Sequential replacements in an 82-residue minibinder against an NlpC/P60 domain-containing protein

Target, NlpC/P60 domain-containing protein from *Novosphingobium guangzhouense* (possibly one domain of it): MTAPMTGADLAAAALGLLGTPFRLHGREPGIALDCVGVIEAAFVRAGRAVHLANGYPLRNRAVPDDWLDPARLGMEVVDDALAPGDLLMVRPSPCQLHLALVVCPASVVHAHAGLRRVVRGTLPPEWPRLRHWRIISNPGN
Starting binder: EDIFDKAMRLLDKIEKAFEKVMKSSGSEKKKAKEELKNAMLEFYKAMKKPVNLSKLEEFIDNVDKTYDSKEDVAYEAIALAQ

This is the structural model for those sequences.
């Protein structure tokens, strides 16, 4: 009876979080979320309980290997066109990592610290894309 | 100086300025808040990031009531220029 969670399900879940206030370390979707909290809340809303690492790697030249493990999310690395539910990691500045969920090729949902809420919008094209992950459509058990 | 080392140095400056804000009162706190604002502006200029000046002023006015961790202040300073 239960169908596997799809990227479309995850994208729809993320859209349900629009307008949630931004707060650093926020992990409560009815109250406030940060960029990691949006991802965690979207997965939970789509029916998959996940718990993501606290804190952000500031002051790292490279992405720490253990900060965000796609296997624990049921995701795999992809290198193709953006699809709904894809998870992107980008670098807005040398000391910053940021996460966003793709809702369509032209837009993402993410926690926007400057606007102080979860928004739908575009990522500046000058932000390097460091990681691109997608829900495994037929995960092994 | 490469851009990552410069960013690190400027973040240290922001953190030190916040520490001065938290240990100061009265006119010394106002002076420390100006130092914090100037450190943040220096960071944005170096990173070629635009900044909304009214949001920066609001952040500075409330920083000592909102945060007690210099690491959180450094993160929020970076994120403000998104």
């Amino acid at each position: 009876m239960t169908a596997p969670m799809t990227g479309a399900d995850l994208a729809a879940a993320a859209l349900g979080l629009l307008g949630t206030p931004f707060r650093l370390h926020g992990r409560e979707p009815g109250i406030a979320l940060d960029c990691v909290g949006v991802i965690e809340a979207a997965f939970v809303r789509a029916g998959r309980a996940v718990h993501l690492a606290n804190g952000y790697p500031l002051r790292n030249r490279a992405v720490p290997d253990d900060w965000l493990d796609p296997a624990r999310l049921g995701m795999e690395v992809v290198d193709d066109a953006l699809a709904p539910g894809d998870l992107l990691m980008v670098r807005p500045s040398p000391c910053q990592l940021h996460l966003a969920l793709v809702v369509c090729p032209a837009s993402v949902v993410h926690a926007h610290a400057g606007l102080r809420r979860v928004v739908r919008g575009t990522l500046p094209p000058e932000w390097p894309r460091l990681r691109h992950w997608r829900i495994i459509s037929n995960p092994g058990n | 100086e490469d851009i990552f080392d410069k960013a690190m140095r400027l973040l240290d400056k922001i953190e030190k300025a916040f520490e001065k804000v938290m240990k100061s009162s009265g006119s010394e706190k106002k002076k420390a808040k100006e130092e914090l604002k100037n450190a943040m502006l220096e960071f944005y200029k170096a990173m070629k990031k635009p900044v909304n000046l009214s949001k920066l002023e609001e952040f500075i006015d409330n920083v000592d009531k909102t945060y007690d961790s210099k690491e959180d202040v450094a993160y929020e300073a970076i994120a403000l220029a998104q």

The site on the target was built mostly from loops: Phe22 to Leu24, Leu58 to Arg61, Pro92 to Leu97, Ala113 to Leu115, and Glu126 with Trp127. Cys35, His98, His112 and Arg116 completed it. The surface thus combined arginines with greasy and proline-rich patches. Helix 1 of the starting binder faced Arg59, Arg61 and Pro94, while helix 4 lay near Leu24, Leu58, Gln96 and Arg116.

All structures, contacts and rankings given here were calculated; no binding was tested in the laboratory. Every replacement was made in the binder and compared with the baseline, the best design so far. A mutant became the new baseline only when it was predicted to bind better; otherwise it was set aside.

Mutant 1. Asp2→Ser/Ile78→Leu changed the N-terminal loop and helix 4. Asp2 had formed a salt bridge with target Arg61, and Ile78 had packed against target Gln96. The pair was predicted to diminish binding. Ser2 made no lasting contact and Leu78 only grazed Gln96. Neutral serine could not replace the lost charge pairing, a likely contributor.

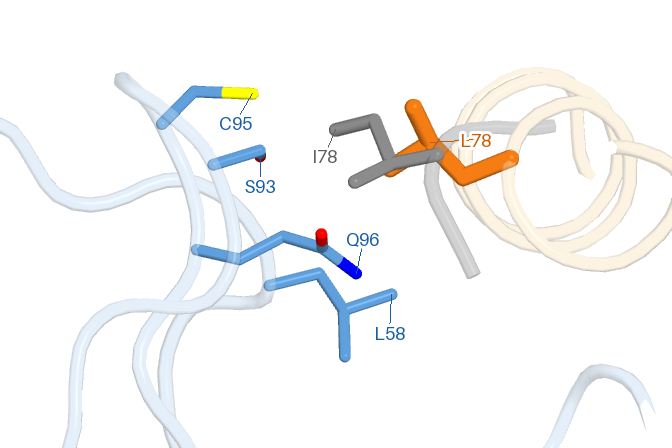
Ile78→Leu in close-up, old side chain gray and new one orange, with target Leu58, Ser93, Cys95 and Gln96 in blue. These views use one predicted model apiece and draw its polar contacts as dashes; the discussion ignores those that don't recur across predictions.

Mutant 2. Glu76→Phe/Ile78→Lys altered two helix 4 positions. Glu76 had packed against target Leu24 and paired with target Arg116; Ile78 had touched Gln96. Binding was predicted to diminish with this pair. Phe76 packed on Ala113 and Gly114, and Lys78 hydrogen-bonded to the backbone of Leu58, but the salt bridge to Arg116 was gone, which may have outweighed these gains.

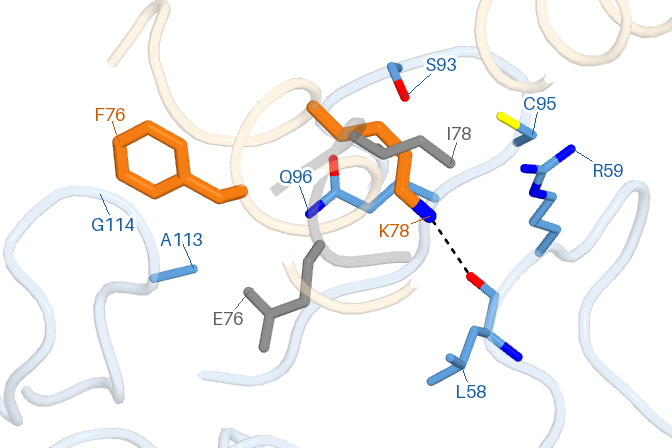
Glu76→Phe and Ile78→Lys, with target Leu58, Arg59, Ser93, Cys95, Gln96, Ala113 and Gly114.

Mutant 3. Glu76→Ile was a single replacement of the helix 4 residue that had touched target Leu24 and Arg116. It was predicted to diminish binding. Ile76 packed on Ala113, while binder Asp72 lost its hydrogen bond to target His25. Uncharged isoleucine could not pair with Arg116, a probable part of the cost.

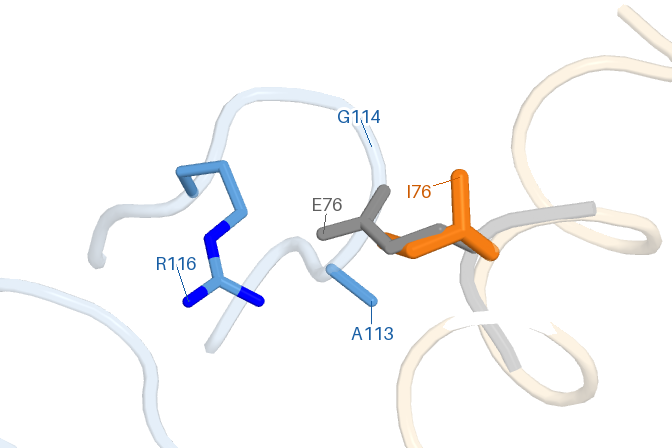
Glu76→Ile, the old binder laid onto the new pose, with target Ala113, Gly114 and Arg116.

Mutant 4. Lys55→Gln/Asp72→Phe joined a helix 3 change to one on helix 4. Lys55 had hydrogen-bonded to the backbone of target Gly114; Asp72 had packed on Leu24 and His25 and hydrogen-bonded to His25. The computed effect was to diminish binding. Gln55 made no steady contact, and Phe72 packed on Arg23 and Leu24. The lost polar contacts offered a plausible reason, though the two changes could not be separated.

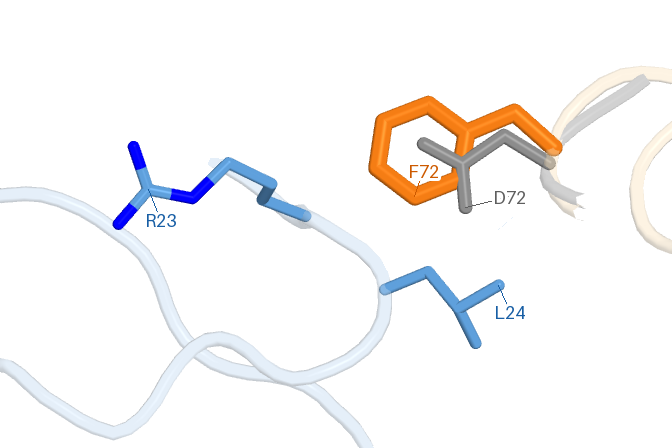
Asp72→Phe, the old binder laid onto the new pose, with target Arg23 and Leu24.

Mutant 5. Lys55→Arg/Glu76→Ile kept a positive charge on helix 3 and removed a negative one from helix 4. The original residues had contacted the Gly114 backbone, and Leu24 and Arg116, respectively. Together they were predicted to diminish binding. Arg55 only brushed Gly114 and Ile76 packed on Ala113. The missing charge partner for Arg116 was again a likely factor.

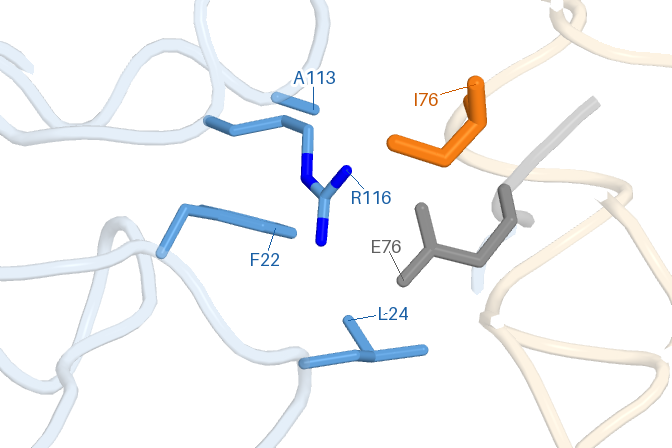
Glu76→Ile, with target Phe22, Leu24, Ala113 and Arg116.

Mutant 6. Asp72→Glu lengthened an acidic side chain on helix 4 that had touched target Leu24 and His25. This mutant, too, was predicted to diminish binding. Glu72 gained a salt bridge with Arg23 and still packed on Leu24. However, the contact with His25 disappeared, as did those of binder Leu11 with Cys95 and Lys49 with the Pro92 backbone. The new salt bridge apparently did not compensate.

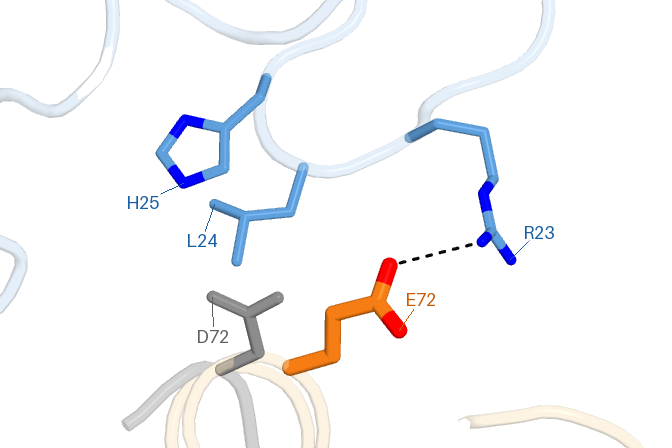
Asp72→Glu, with target Arg23, Leu24 and His25.

Mutant 7. Glu15→Ile/Glu76→Asn removed acids from helices 1 and 4. Glu15 had paired with target Arg59, and Glu76 with target Arg116. The double replacement was predicted to diminish binding. Its modelled placement was too uncertain for new contacts to be read, but the loss of two negative charges facing arginines fitted the result.

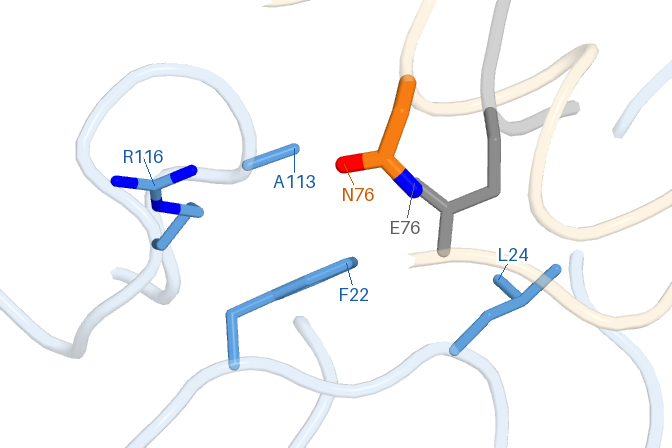
Glu76→Asn, with target Phe22, Leu24, Ala113 and Arg116.

Mutant 8. Asp12→Gln/Glu76→Lys again involved helices 1 and 4. Asp12 had formed a salt bridge with target Arg59, and Glu76 one with target Arg116. Binding was predicted to diminish greatly. No trustworthy arrangement emerged from which to list contacts. Placing lysine where an acid had met Arg116 probably introduced charge repulsion.

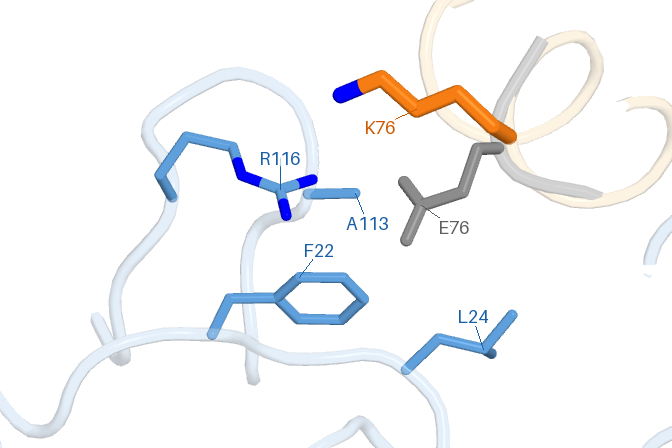
Glu76→Lys, the variant laid onto the earlier design's pose, with target Phe22, Leu24, Ala113 and Arg116.

Mutant 9. Asp72→Leu/Tyr75→Met replaced two neighbors on helix 4. Asp72 had touched Leu24 and His25, and Tyr75 had packed on Leu24, Tyr56 and Leu58 of the target. A large predicted drop in binding followed. The pose was unreliable, so the new contacts remained unknown; loss of the aromatic ring and the acid may both have mattered.

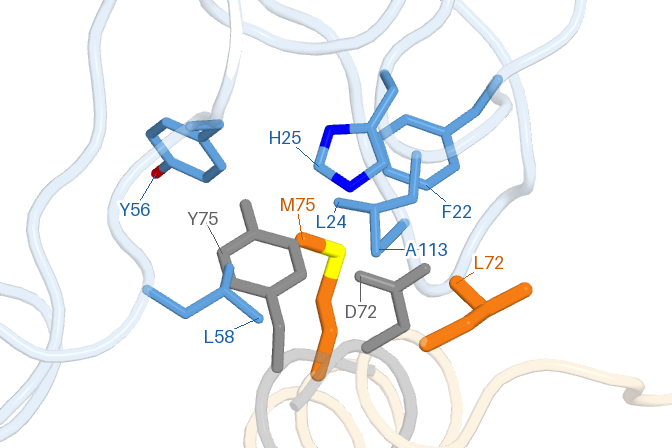
Asp72→Leu and Tyr75→Met, with target Phe22, Leu24, His25, Tyr56, Leu58 and Ala113.

Mutant 10. Met8→Asp/Glu76→Ile placed an acid on helix 1 and removed one from helix 4. Met8 had packed on target Arg59; Glu76 had touched Leu24 and Arg116. This combination was predicted to boost binding and became the new baseline. Asp8 formed a salt bridge and a backbone hydrogen bond with Arg59, Ile76 packed on Phe22 and Leu24, and binder Glu58 now paired with Arg116. Since Glu76→Ile alone had ranked below the same starting design, Asp8 was probably the helpful part, its negative charge suiting Arg59.

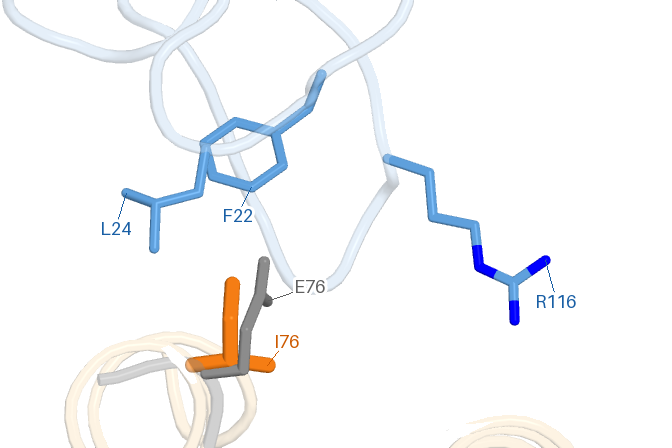
Glu76→Ile, with target Phe22, Leu24 and Arg116.

Mutant 11. Ala81→Tyr enlarged a residue near the end of helix 4 that had made no steady contact with the target. The replacement was predicted to diminish binding. Tyr81 made no steady contact either, while binder Phe4 moved from Arg91 and Pro94 toward Asn60 and Cys95. The contacts did not clearly explain the loss.

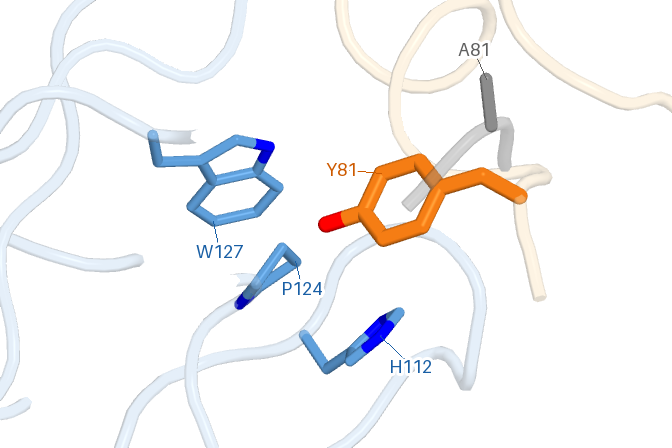
Ala81→Tyr, the old binder laid onto the new pose, with target His112, Pro124 and Trp127.

Mutant 12. Asp72→Glu/Ala79→Ser changed two helix 4 positions. Asp72 had contacted Leu24 and His25, and Ala79 had lightly touched Gln96, Ala113 and Gly114 of the target. Here the prediction was a boost in binding, and the pair was carried forward. Glu72 formed a salt bridge with Arg23 and a hydrogen bond to the Leu24 backbone; Ser79 packed on Ala113. Opposite charges at Arg23 probably helped, but Asp72→Glu had failed in the starting design, so its effect may have depended on the other changes.

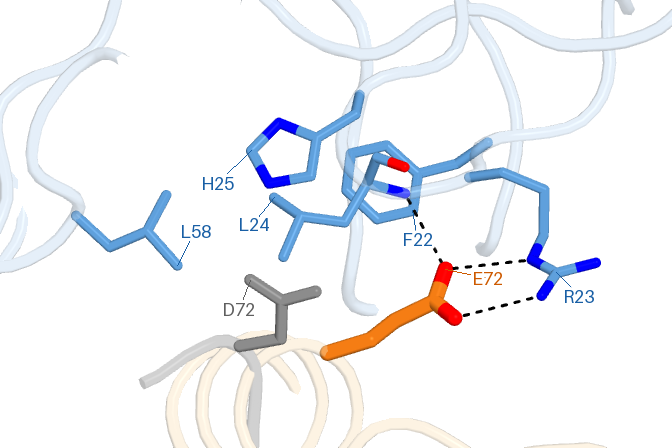
Asp72→Glu, with target Phe22, Arg23, Leu24, His25 and Leu58.

Mutant 13. Glu72→Ile/Ile78→Ser reversed the character of both helix 4 positions. Glu72 had engaged Arg23 and Leu24, and Ile78 had packed on Gln96. The pair was predicted to diminish binding severely. Ile72 kept only Leu24, and Ser78 barely met Gln96. Losing the charge opposite Arg23 was a likely contributor.

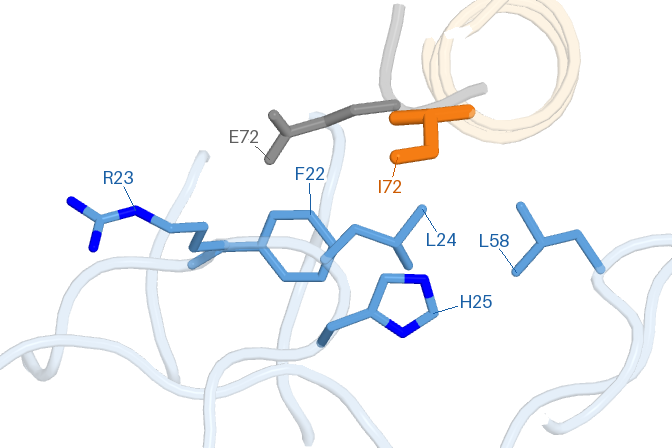
Glu72→Ile, with target Phe22, Arg23, Leu24, His25 and Leu58.

Mutant 14. Asp12→Glu/Tyr75→Lys affected helices 1 and 4. Asp12 had paired with target Arg59, while Tyr75 had packed on Phe22, Leu24, Gln96 and Ala113. Binding was predicted to fall sharply. Glu12 scarcely reached Arg59, and Lys75 retained only Phe22. Lysine lacks the aromatic ring that had covered this patch, a probable part of the loss.

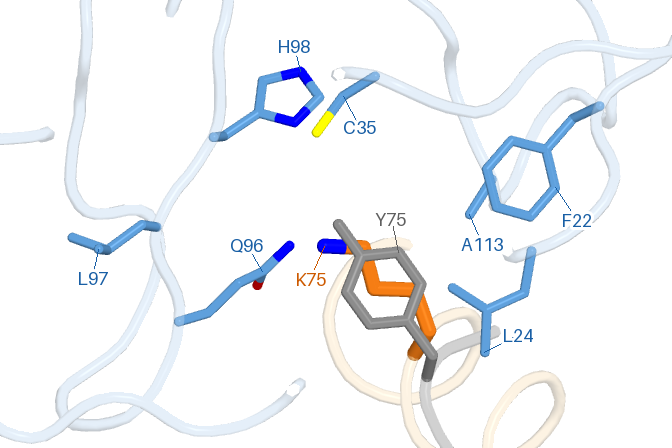
Tyr75→Lys, with target Phe22, Leu24, Cys35, Gln96, Leu97, His98 and Ala113.

Mutant 15. Met47→Ser/Leu80→Trp shrank a helix 2 side chain and enlarged one on helix 4. Met47 had packed on target Pro94, and Leu80 on target Gly114. The pair was predicted to diminish binding greatly. Both new residues made only faint contact with those partners. Small, polar serine was probably a poor substitute at Pro94, and the bulk of tryptophan brought no visible gain.

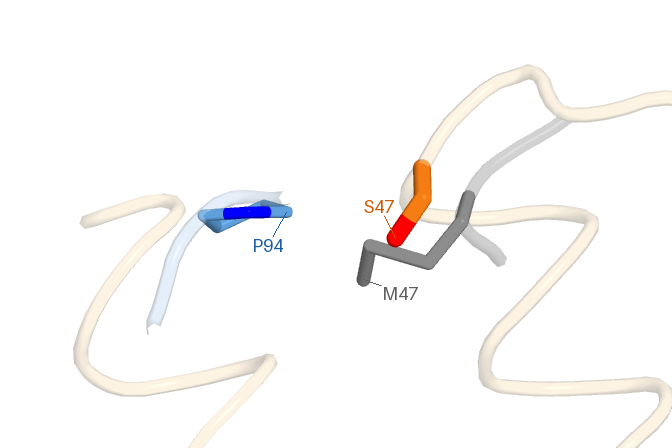
Met47→Ser, with target Pro94.

Mutant 16. Phe43→Tyr added a hydroxyl group to a helix 2 ring that had made no steady target contact. This single replacement was predicted to boost binding and became the baseline. Tyr43 lightly touched Ser93 and Pro94, and binder Glu58 paired with Arg116. The added polarity may have suited the edge of the interface, although so slight a contact explained little.

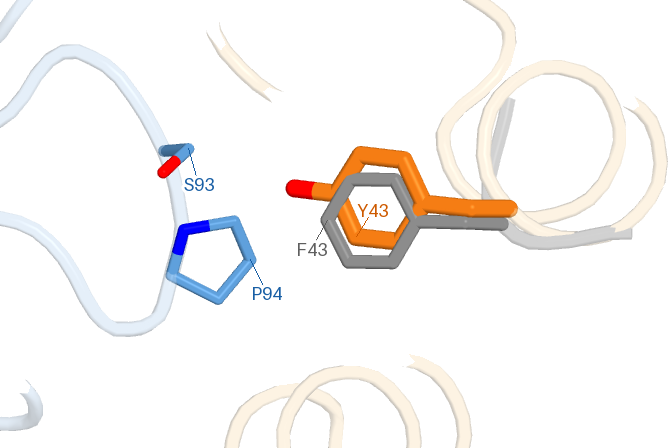
Phe43→Tyr, with target Ser93 and Pro94.

Mutant 17. Lys49→Asn/Phe59→Asp changed a loop and helix 3. Lys49 had formed a salt bridge with target Glu126, and Phe59 had lightly touched target Arg116. Binding was predicted to diminish greatly. Asn49 made no steady contact; Asp59 paired with Arg116, but binder Glu58 lost that same partner. The new acid therefore seemed to replace an existing charge pairing, while the one at Glu126 was lost.

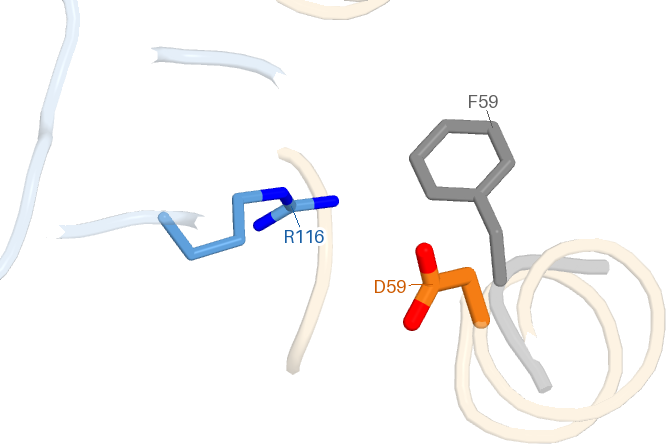
Phe59→Asp, with target Arg116.

Mutant 18. Ser79→Thr added a methyl group on helix 4, where Ser79 had packed on target Ala113. The single replacement was predicted to diminish binding greatly. Thr79 kept Ala113 and gained a hydrogen bond to the Gly114 backbone, yet contacts of binder Glu58 with Arg116, Tyr75 with Gln96 and Ile76 with Phe22 were lost. The extra bulk may have disturbed this close-fitting region.

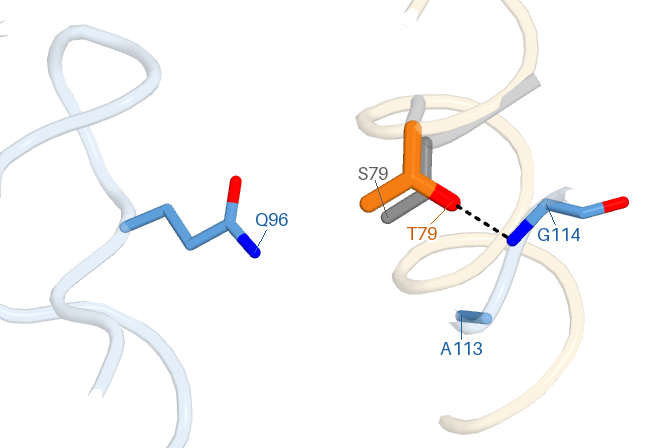
Ser79→Thr, with target Gln96, Ala113 and Gly114.

The best design overall was therefore mutant 16, which carried Met8→Asp, Phe43→Tyr, Asp72→Glu, Glu76→Ile and Ala79→Ser. It was predicted to bind far better than the starting binder.

Final binder: EDIFDKADRLLDKIEKAFEKVMKSSGSEKKKAKEELKNAMLEYYKAMKKPVNLSKLEEFIDNVDKTYDSKEEVAYIAISLAQ

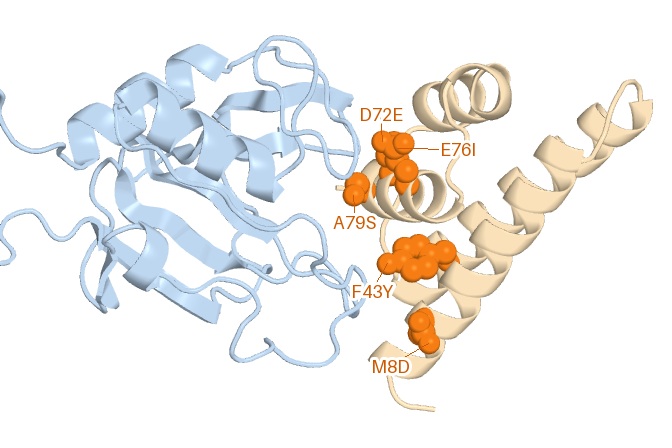
The whole final complex, target pale blue and binder pale orange, with side chains that differ from the start as orange spheres.

What the predictions favored was, first, a row of acids on the binder's N-terminal segment. Asp2 and Asp5 faced target Arg61, while Asp8, Asp12 and Glu15 faced Arg59. Replacements at positions 2, 12 and 15 all occurred in losing pairs, so their separate costs were unknown, but none supported removing an acid. Beside this row, Ile3, Phe4, Ala7, Leu11 and Met47 offered nonpolar surface to the region around Pro94 and Cys95; serine at 47 appeared only in a losing pair.

On helix 4, the predictions favored Tyr75 against Phe22, Leu24, Gln96 and Ala113, with Ile76 beside Phe22. Isoleucine at 76 succeeded only alongside Asp8, and phenylalanine, asparagine and lysine there all belonged to losing mutants. Glu72 suited Arg23 and Leu24 in the later design but not in the starting one, so context mattered. Position 79 called for a small side chain: serine was retained, and threonine alone was strongly disfavored.

Charge partners at the edges also deserved to be kept, namely Glu58 for Arg116 and Lys49 for Glu126. The main things to avoid were positive charge facing the target's arginines, loss of the aromatic ring at 75, and added bulk near Ala113 and Gly114. A new contact alone was no assurance of improvement, since several losing mutants gained one while losing others.